# Fitting a nanobody to a charged site on a zinc finger protein

A protein surface that mixes charged and greasy side chains poses a double problem. A binder gains by covering the greasy ones, but every charge it covers loses water and needs a partner in return. The site on this target, a YgiT-type zinc finger domain protein from Clostridium, was such a mixture, spread over strands, loops and helices.

Target sequence: MFTDNRGYCEKCKKIRSYTLKEHKIVKELNIGRIEVIELSAHCLTCGELIYSEKVREKNSKEVEQAIMNLQEELEILHMLREVKTSDIIKESSDKEILEEIKSILRDKK

Starting nanobody: QVQLVESGGGLVQVGGSLRLSCVVSGSTFSFLYPGWYRQAPGKRREMVADITFLGREYYAGSVKGRFTISRDNAKKTSYLQMNNVKPEDTGVYYCRLIATGGYWGQGTQVTVSS

Co-folded model of the target and the binder:
């Protein structure tokens, strides 16, 4: 069925099928840098941009997931800094400690 | 924990202007993907304006050229500037944050009178 990729085309004044284009975006946010792919919907008849709620939702979830991943990394780095001030773990490398913390956080999911 | 508060609605005369604001609280994230929707009595909620993460701006055909969406990420605020308003612009205006299903405001009423 082809009903999933349809939207109102403002130029055609009708519901039209659309195709998707991918755009790689890199942005600096107040919490750090993220990279995402944004989709744009284009009318198959005239090529104009179509606003699609489905595409907006997918793009929004991609950005939300990228932000959540960045927050998780920041939490890991914070935990690493706290662990590195402990005498108990002073002999472990940053990389080893980071991987252990990531493993713990992954299993908690 | 995340809350959206719309403001700036009210009574406005035909041909007049109004500026709506939406402030997010309870989150460290800025408005990265703001959208404005409206619902007139007896009608479905419709998109009015939207800014994508890349910065693409979408407008409903009925408002293009009259309304302008903008954002101020440092203030965690989205704006909808409504110029040359018409009776058909009457309705409840909602902002939406990055997460599509979970973060709508309560809405702000805009009433256009002659």
């Amino acid at each position: 069925m082809f009903t999933d990729n349809r939207g109102y085309c403002e130029k055609c004044k009708k519901i039209r099928s659309y195709t998707l284009k991918e755009h790689k975006i890199v942005k600096e946010l107040n919490i750090g840098r993220i990279e995402v792919i944004e989709l744009s919907a284009h009318c198959l008849t005239c090529g104009e941009l179509i606003y699609s709620e489905k595409v907006r939702e997918k793009n929004s979830k991609e950005v939300e997931q990228a932000i959540m991943n960045l927050q998780e990394e920041l939490e890991i780095l914070h935990m690493l800094r706290e662990v590195k001030t402990s005498d108990i773990i002073k002999e472990s490398s940053d990389k080893e400690i980071l991987e252990e913390i990531k493993s713990i956080l992954r299993d908690k999911k | 924990q995340v809350q959206l508060v719309e403001s700036g609605g009210g009574l406005v005369q035909v041909g007049g202007s109004l500026r709506l604001s939406c402030v997010v609280s309870g989150s460290t994230f800025s408005f990265l993907y703001p959208g404005w929707y409206r619902q007139a009595p007896g009608k479905r909620r419709e998109m009015v304006a939207d800014i994508t993460f890349l910065g693409r701006e979408y407008y409903a055909g009925s408002v293009k050229g009259r309304f302008t969406i903008s954002r101020d990420n440092a203030k965690k605020t989205s704006y909808l500037q409504m110029n040359n308003v018409k009776p058909e612009d009457t309705g409840v205006y909602y902002c939406r944050l990055i997460a599509t299903g979970g973060y709508w405001g309560q809405g702000t009423q805009v009433t256009v009178s002659s």

Residues are numbered sequentially along each chain, without an antibody numbering scheme. Nothing was measured: the structures were computed, and every binding outcome was inferred from them. In each round a script made one or two swaps in the template, meaning the best nanobody so far, and the variant was compared with that template.

## CDR2 and CDR3 against the strands and helices

Under L54G and I98F, the swaps of round 1, predicted binding was better. In CDR2, the binder's L54 had rested against the target's H23 and I25. Glycine gave up that packing but kept the backbone hydrogen bond to target E38, and the binder's R56 now leaned on H23. In CDR3, position 98 exchanged a backbone hydrogen bond to target S60 for ring packing against target E64. Either swap could have brought the gain, and both entered the template.

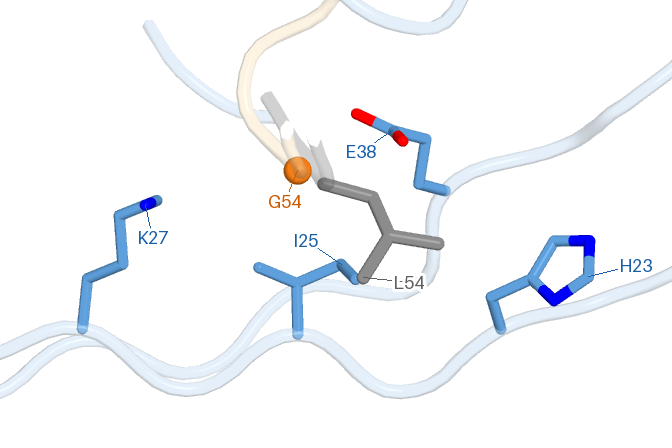
L54G beside target H23, I25, K27 and E38, with the old side chain in gray, the new one in orange and target residues in blue. These views use one predicted model apiece and draw its polar contacts as dashes; only those that persist from model to model count as bonds in the text.

In round 2, D50T and R56H, both in CDR2, seemed to diminish predicted affinity sharply. The binder's D50 had lain against target Y51 and formed a salt bridge with target R56. The binder's own R56 had hydrogen-bonded to target H23 and packed against H23, S40 and L49. The variant could not be placed on the target with confidence, so its contacts were unknown and neither swap could be singled out. It was discarded.

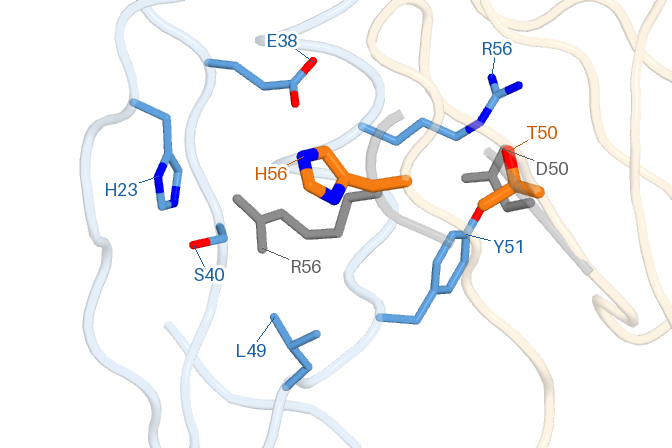
D50T and R56H laid onto the template's pose, near target H23, E38, S40, L49, Y51 and R56.

With F53Y in round 3, modelled binding held steady. The binder's F53, in CDR2, covered target I25, K27, I34, V36 and V63, a largely hydrophobic patch where strands met helix. Tyrosine kept this packing, except against V36, and retained the backbone hydrogen bond to target E38. The added hydroxyl was apparently tolerated without being useful, and F53 stayed.

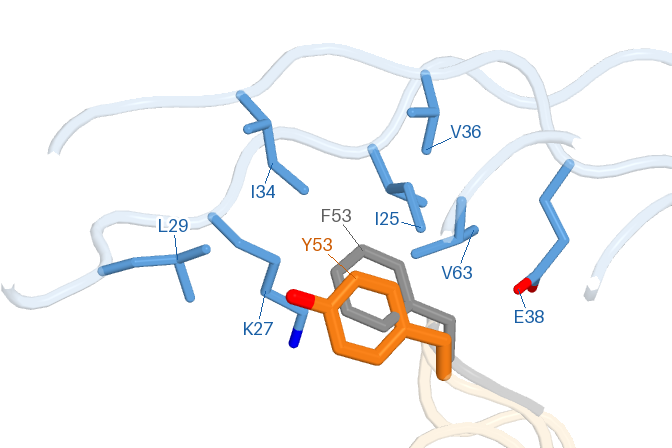
F53Y among target I25, K27, I34, V36, E38 and V63.

Under D50L in round 4, predicted binding was far worse. Leucine resembles aspartate in size but offers no charge to target R56 and no hydrogen-bonding group near target Y51. No reliable pose emerged, and the template kept D50. Because this swap came alone, it suggested that losing the aspartate could have sufficed to explain round 2.

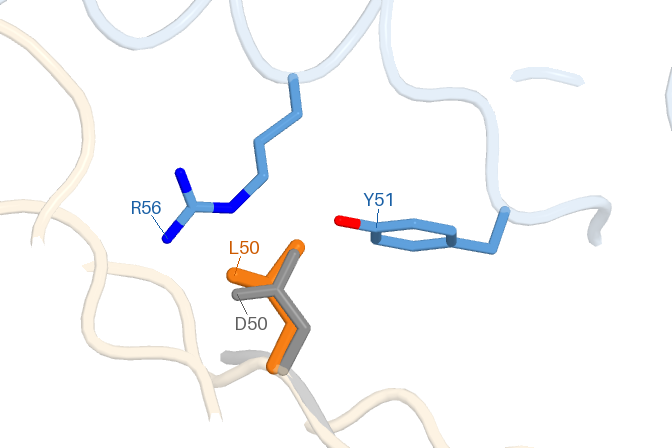
D50L laid onto the template's pose, next to target Y51 and R56.

In round 5, L97Y in CDR3 seemed to enhance predicted affinity. The leucine had only grazed target R56, and the tyrosine made no consistent contact with the target, so its own contacts did not explain the gain. Elsewhere, the binder's F98 settled against target R56 and E57, and its Y37 against target E53, while Y33 and T52 lost packing on target S60 and E38 respectively. Y97 may have acted by repositioning its neighbours. It was carried forward.

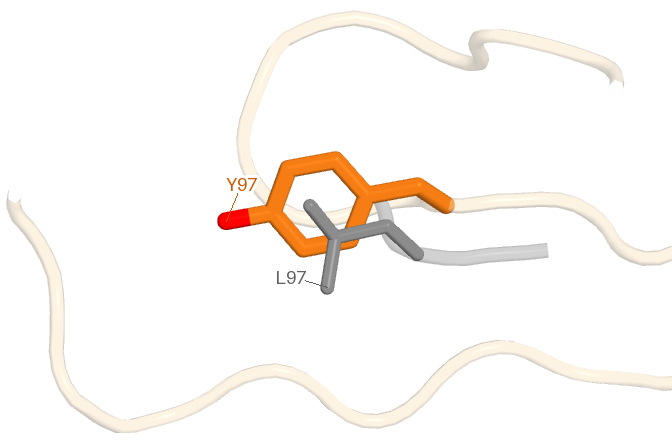
L97Y, with no target residue close enough to be drawn.

## The hydrophobic patch and the helical edge

With F53E in round 6, computed binding held steady despite the drastic change in chemistry. The binder lost its ring's packing on the target's strands, keeping only that on V63, and placed a negative charge near target E38. In return, the glutamate formed a salt bridge with target R56 and a backbone hydrogen bond to target K27. These polar gains plausibly offset the losses. The template kept F53.

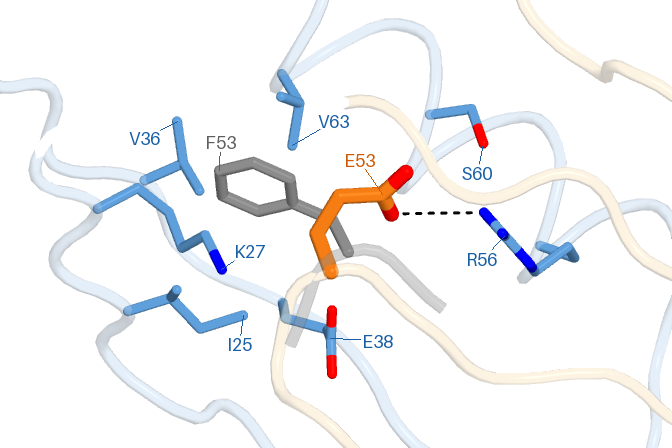
F53E near target I25, K27, V36, E38, R56 and V63.

Under F29W and R96K in round 7, predicted binding was essentially unaffected. In CDR1, tryptophan leaned on target I67 just as phenylalanine had. In CDR3, arginine had formed salt bridges with target E53 and E57, whereas the shorter lysine only brushed E57. The binder's R56 also lost a salt bridge to target E38. These exposed ion pairs may have been worth little, although the paired swaps could have masked each other. Neither was kept.

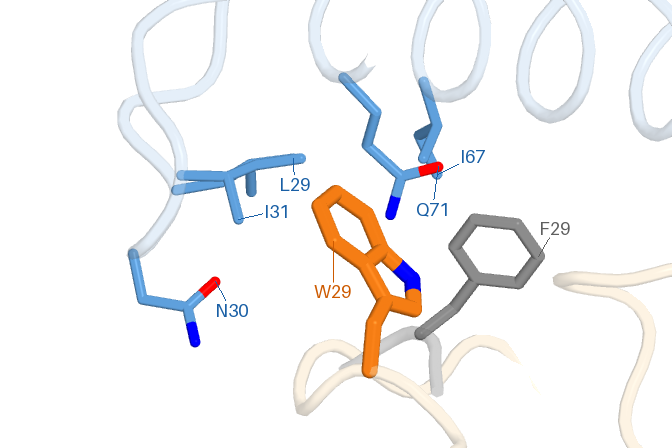
F29W near target L29, N30, I31, I67 and Q71.

In round 8, T100N in CDR3 seemed to leave predicted affinity intact. Both residues made a backbone hydrogen bond to target E64, a kind of contact that can survive a change of side chain. The salt bridge from binder R56 to target E38 again disappeared without evident cost. T100 remained.

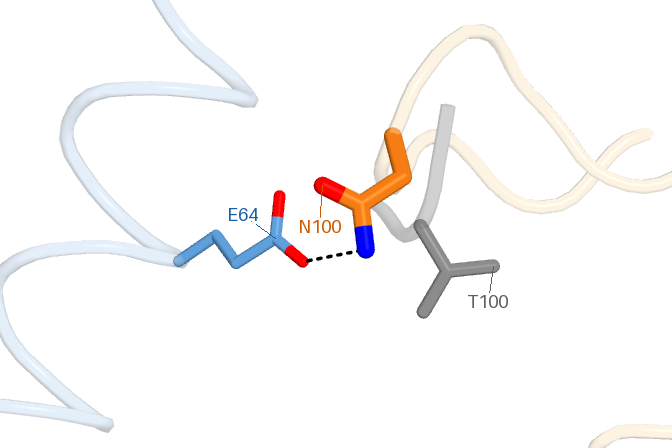
T100N beside target E64.

## CDR2 from the target's Y51 loop to its strands

With D50S in round 9, modelled binding weakened greatly, and no trustworthy pose was found. Serine is small and polar, but it is neutral and cannot replace the binder's salt bridge to target R56. Polarity alone thus appeared insufficient beside target Y51 and R56. The swap was rejected.

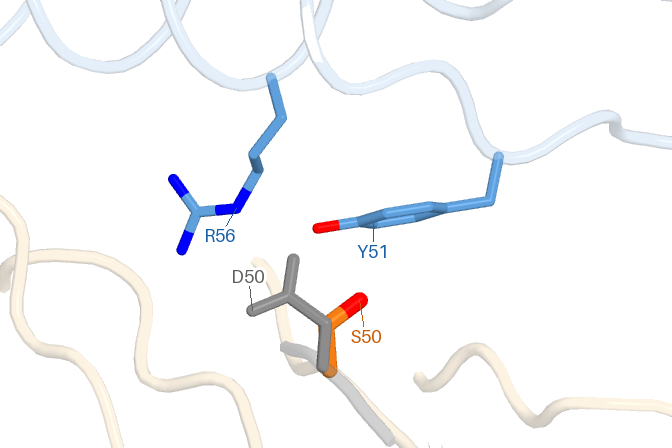
D50S laid onto the template's pose, beside target Y51 and R56.

Under R56Q in round 10, predicted binding was worse. The binder's arginine had hydrogen-bonded to target H23, paired with E38 and lain across H23, S40 and L49. Of these partners, glutamine reached only L49. The binder's Y37 also lost hold of target E53, and its Y33 lost a backbone hydrogen bond to target R56, while Y33 and A99 gained contacts with target S60. Since the E38 bridge had already seemed dispensable, arginine's reach to H23 and S40 probably mattered more. R56 stayed.

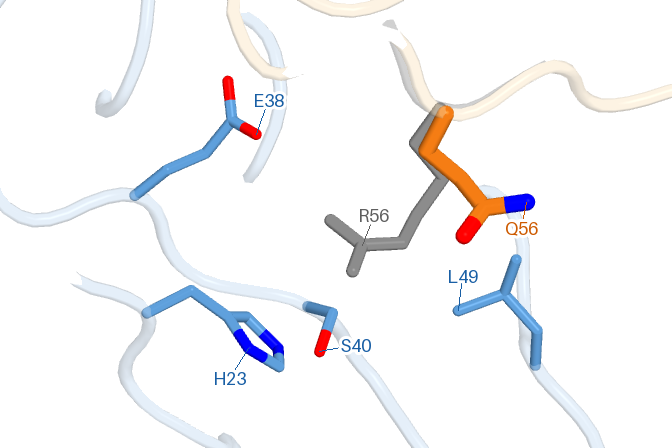
R56Q near target H23, E38, S40 and L49.

In round 11, D50G seemed to diminish predicted affinity severely, again leaving no dependable pose. Glycine has no side chain with which to pack against target Y51 or pair with target R56. Threonine, leucine, serine and glycine differ in size and polarity but all lack a carboxylate, which made the lost charge pair the simplest shared explanation. D50 was retained.

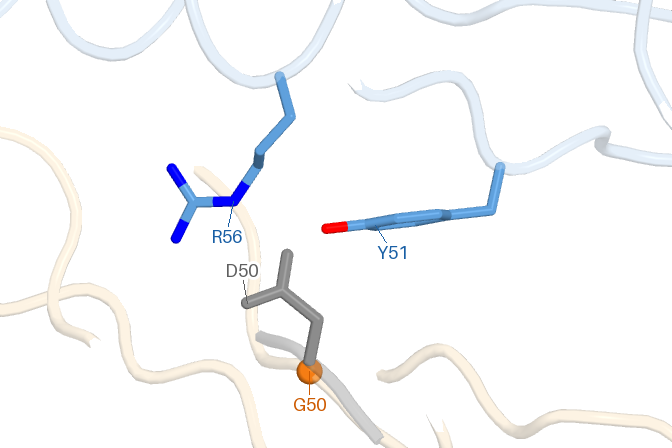
D50G laid onto the template's pose, near target Y51 and R56.

With Y58F in round 12, computed binding held steady. Either ring at this CDR2 position lay against the target's loop residues L49, I50 and Y51. The hydroxyl therefore appeared to add little to what the ring provided. The template kept Y58.

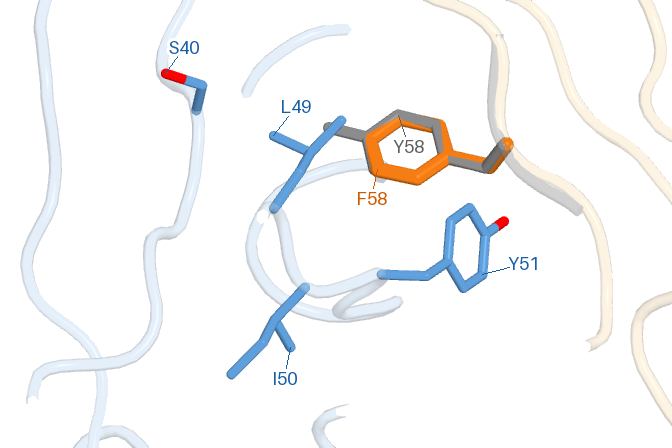
Y58F against target S40, L49, I50 and Y51.

Under G54F and G101H in round 13, predicted binding was far worse. The binder's G54 had made a backbone hydrogen bond to target E38. Phenylalanine instead pressed against target I25, K27, V36, E38 and V63, while the binder's F53 lost I25 and V36 and its R56 lost the hydrogen bond to H23. In CDR3, G101 had skimmed target E64, and histidine found no lasting partner. The new ring probably crowded its neighbours, although a cost from H101 could not be excluded. Both swaps were dropped.

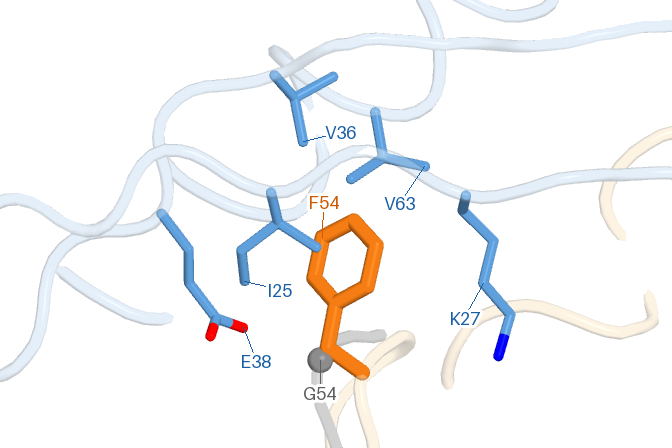
G54F among target I25, K27, V36, E38 and V63.

## The helical face and the flanking loop

In round 14, F98L seemed to leave predicted affinity intact. The phenylalanine in CDR3 had packed against target R56 and E57, whereas leucine made only glancing contact with target S60, V63 and E64. CDR1 may have compensated: Y33 gained packing on target R56 and N59, and F29 on target I31. However, the binder's F31 lost target L29, and its Y37 lost packing on target E53. F98 stayed.

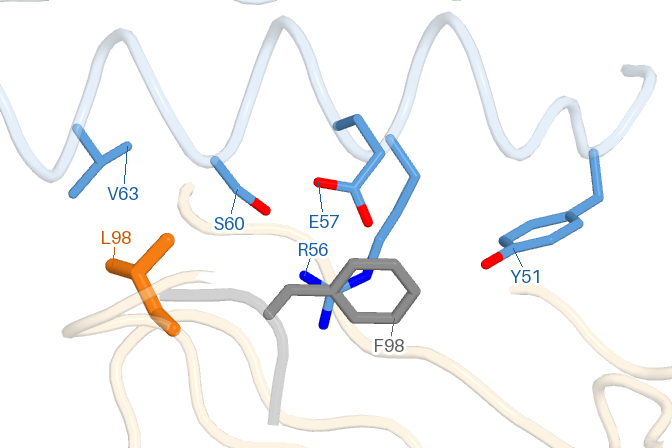
F98L near target Y51, R56, E57, S60 and V63.

With Y33Q and F53I in round 15, modelled binding held steady. Position 33 in CDR1 hydrogen-bonded to target R56 through the backbone, and glutamine preserved that bond. Isoleucine at 53 covered just K27 and V63 of the target's patch. The binder's T52 gained packing on target E38, while F29 lost target I67. As in round 6, full coverage of the patch appeared optional. Neither swap was adopted.

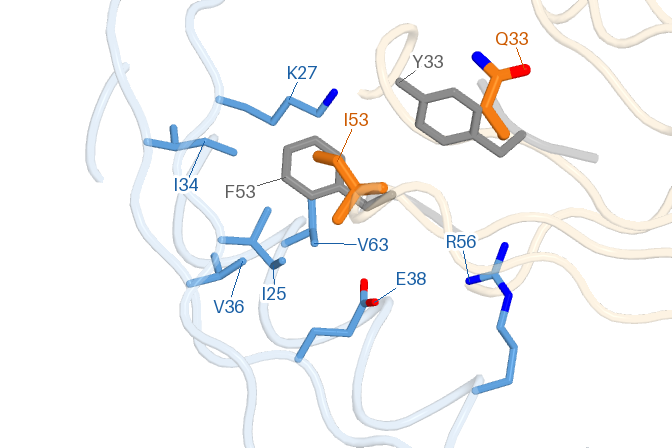
F53I and Y33Q near target I25, K27, I34, V36, E38, R56 and V63.

Under F31G and F98W in round 16, predicted binding was better. Glycine in CDR1 gave up the ring's packing on target L29 and I67. Tryptophan in CDR3 kept target R56 and E57, extended to E53 and added a backbone hydrogen bond to S60. A broad indole can lie along the hydrocarbon stems of charged side chains, making it a plausible contributor, though neither swap was tested alone. The gain came despite the loss of bonds from binder Y33, R56 and R96 to target R56, E38 and E57 respectively. Both swaps entered the template.

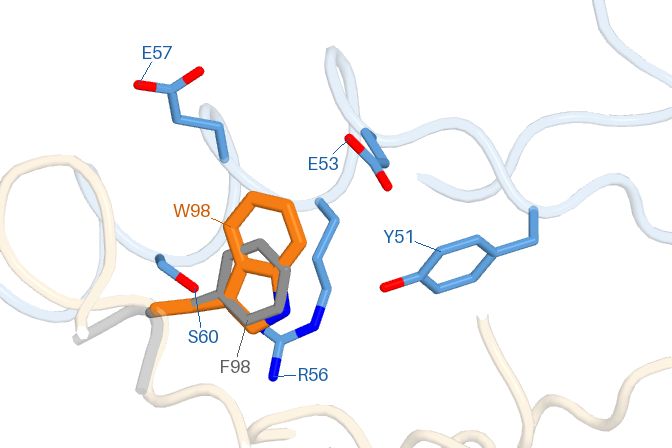
F98W near target Y51, E53, R56, E57 and S60.

In round 17, R56Q and Y58I seemed to diminish predicted affinity. Glutamine lost the arginine's contacts with target H23 and S40 and was only faintly in touch with L49. Isoleucine kept target L49 and Y51 but missed I50, and the binder's I51 lost a backbone hydrogen bond to target R56. R56Q had already hurt on its own, so the effect of Y58I remained uncertain. The template was unchanged.

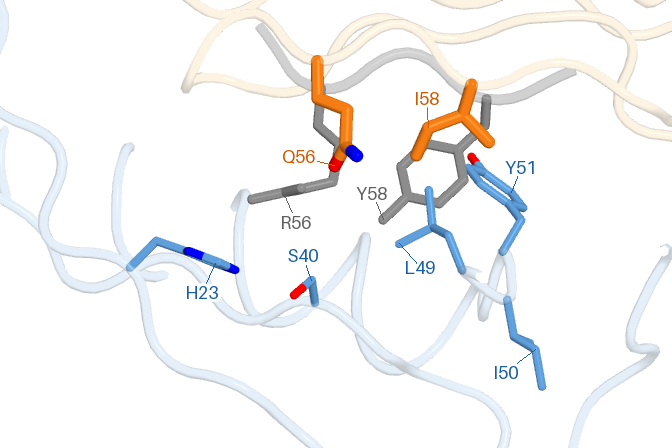
R56Q and Y58I near target H23, S40, L49, I50 and Y51.

## What the target wanted from a binder

The best design came from round 16. It differed from the start by F31G, L54G, L97Y and I98W, had a confidently modelled interface and was predicted to bind far better.

Best design: QVQLVESGGGLVQVGGSLRLSCVVSGSTFSGLYPGWYRQAPGKRREMVADITFGGREYYAGSVKGRFTISRDNAKKTSYLQMNNVKPEDTGVYYCRYWATGGYWGQGTQVTVSS

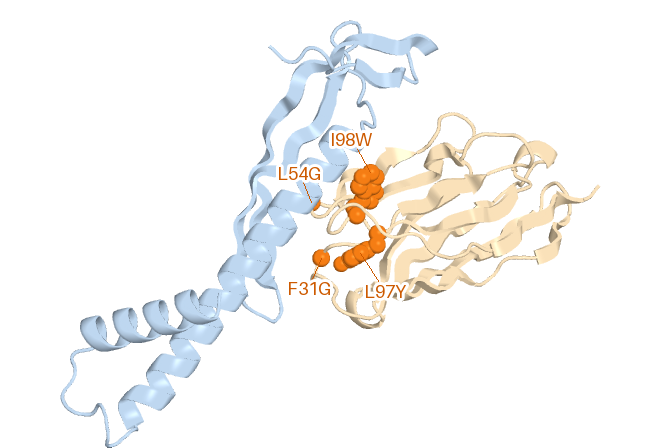
The final complex, with the target in pale blue, the binder in pale orange and side chains that differ from the start as orange spheres.

The predictions most strongly favored aspartate at binder position 50, paired with target R56 and set against target Y51. The binder's framework residues Y37 and M47 also met that tyrosine, but were never varied. Arginine was favored at binder position 56, where it reached target H23, S40 and L49. At 58, either tyrosine or phenylalanine served to cover the target's L49 to Y51 loop.

In CDR3, the predictions favored tyrosine at 97, probably for an indirect effect. The best design also combined tryptophan at 98, lying along the target's charged helix, with glycines at 31 and 54, although each arrived alongside another swap. Binder position 53 accepted aromatic, aliphatic and acidic side chains, and the swaps tried at 29, 33, 96 and 100 changed little.

The predictions argued against a neutral residue at 50, glutamine at 56 and, with less certainty, a bulky ring at 54, where new packing appeared to come at the expense of neighbouring contacts.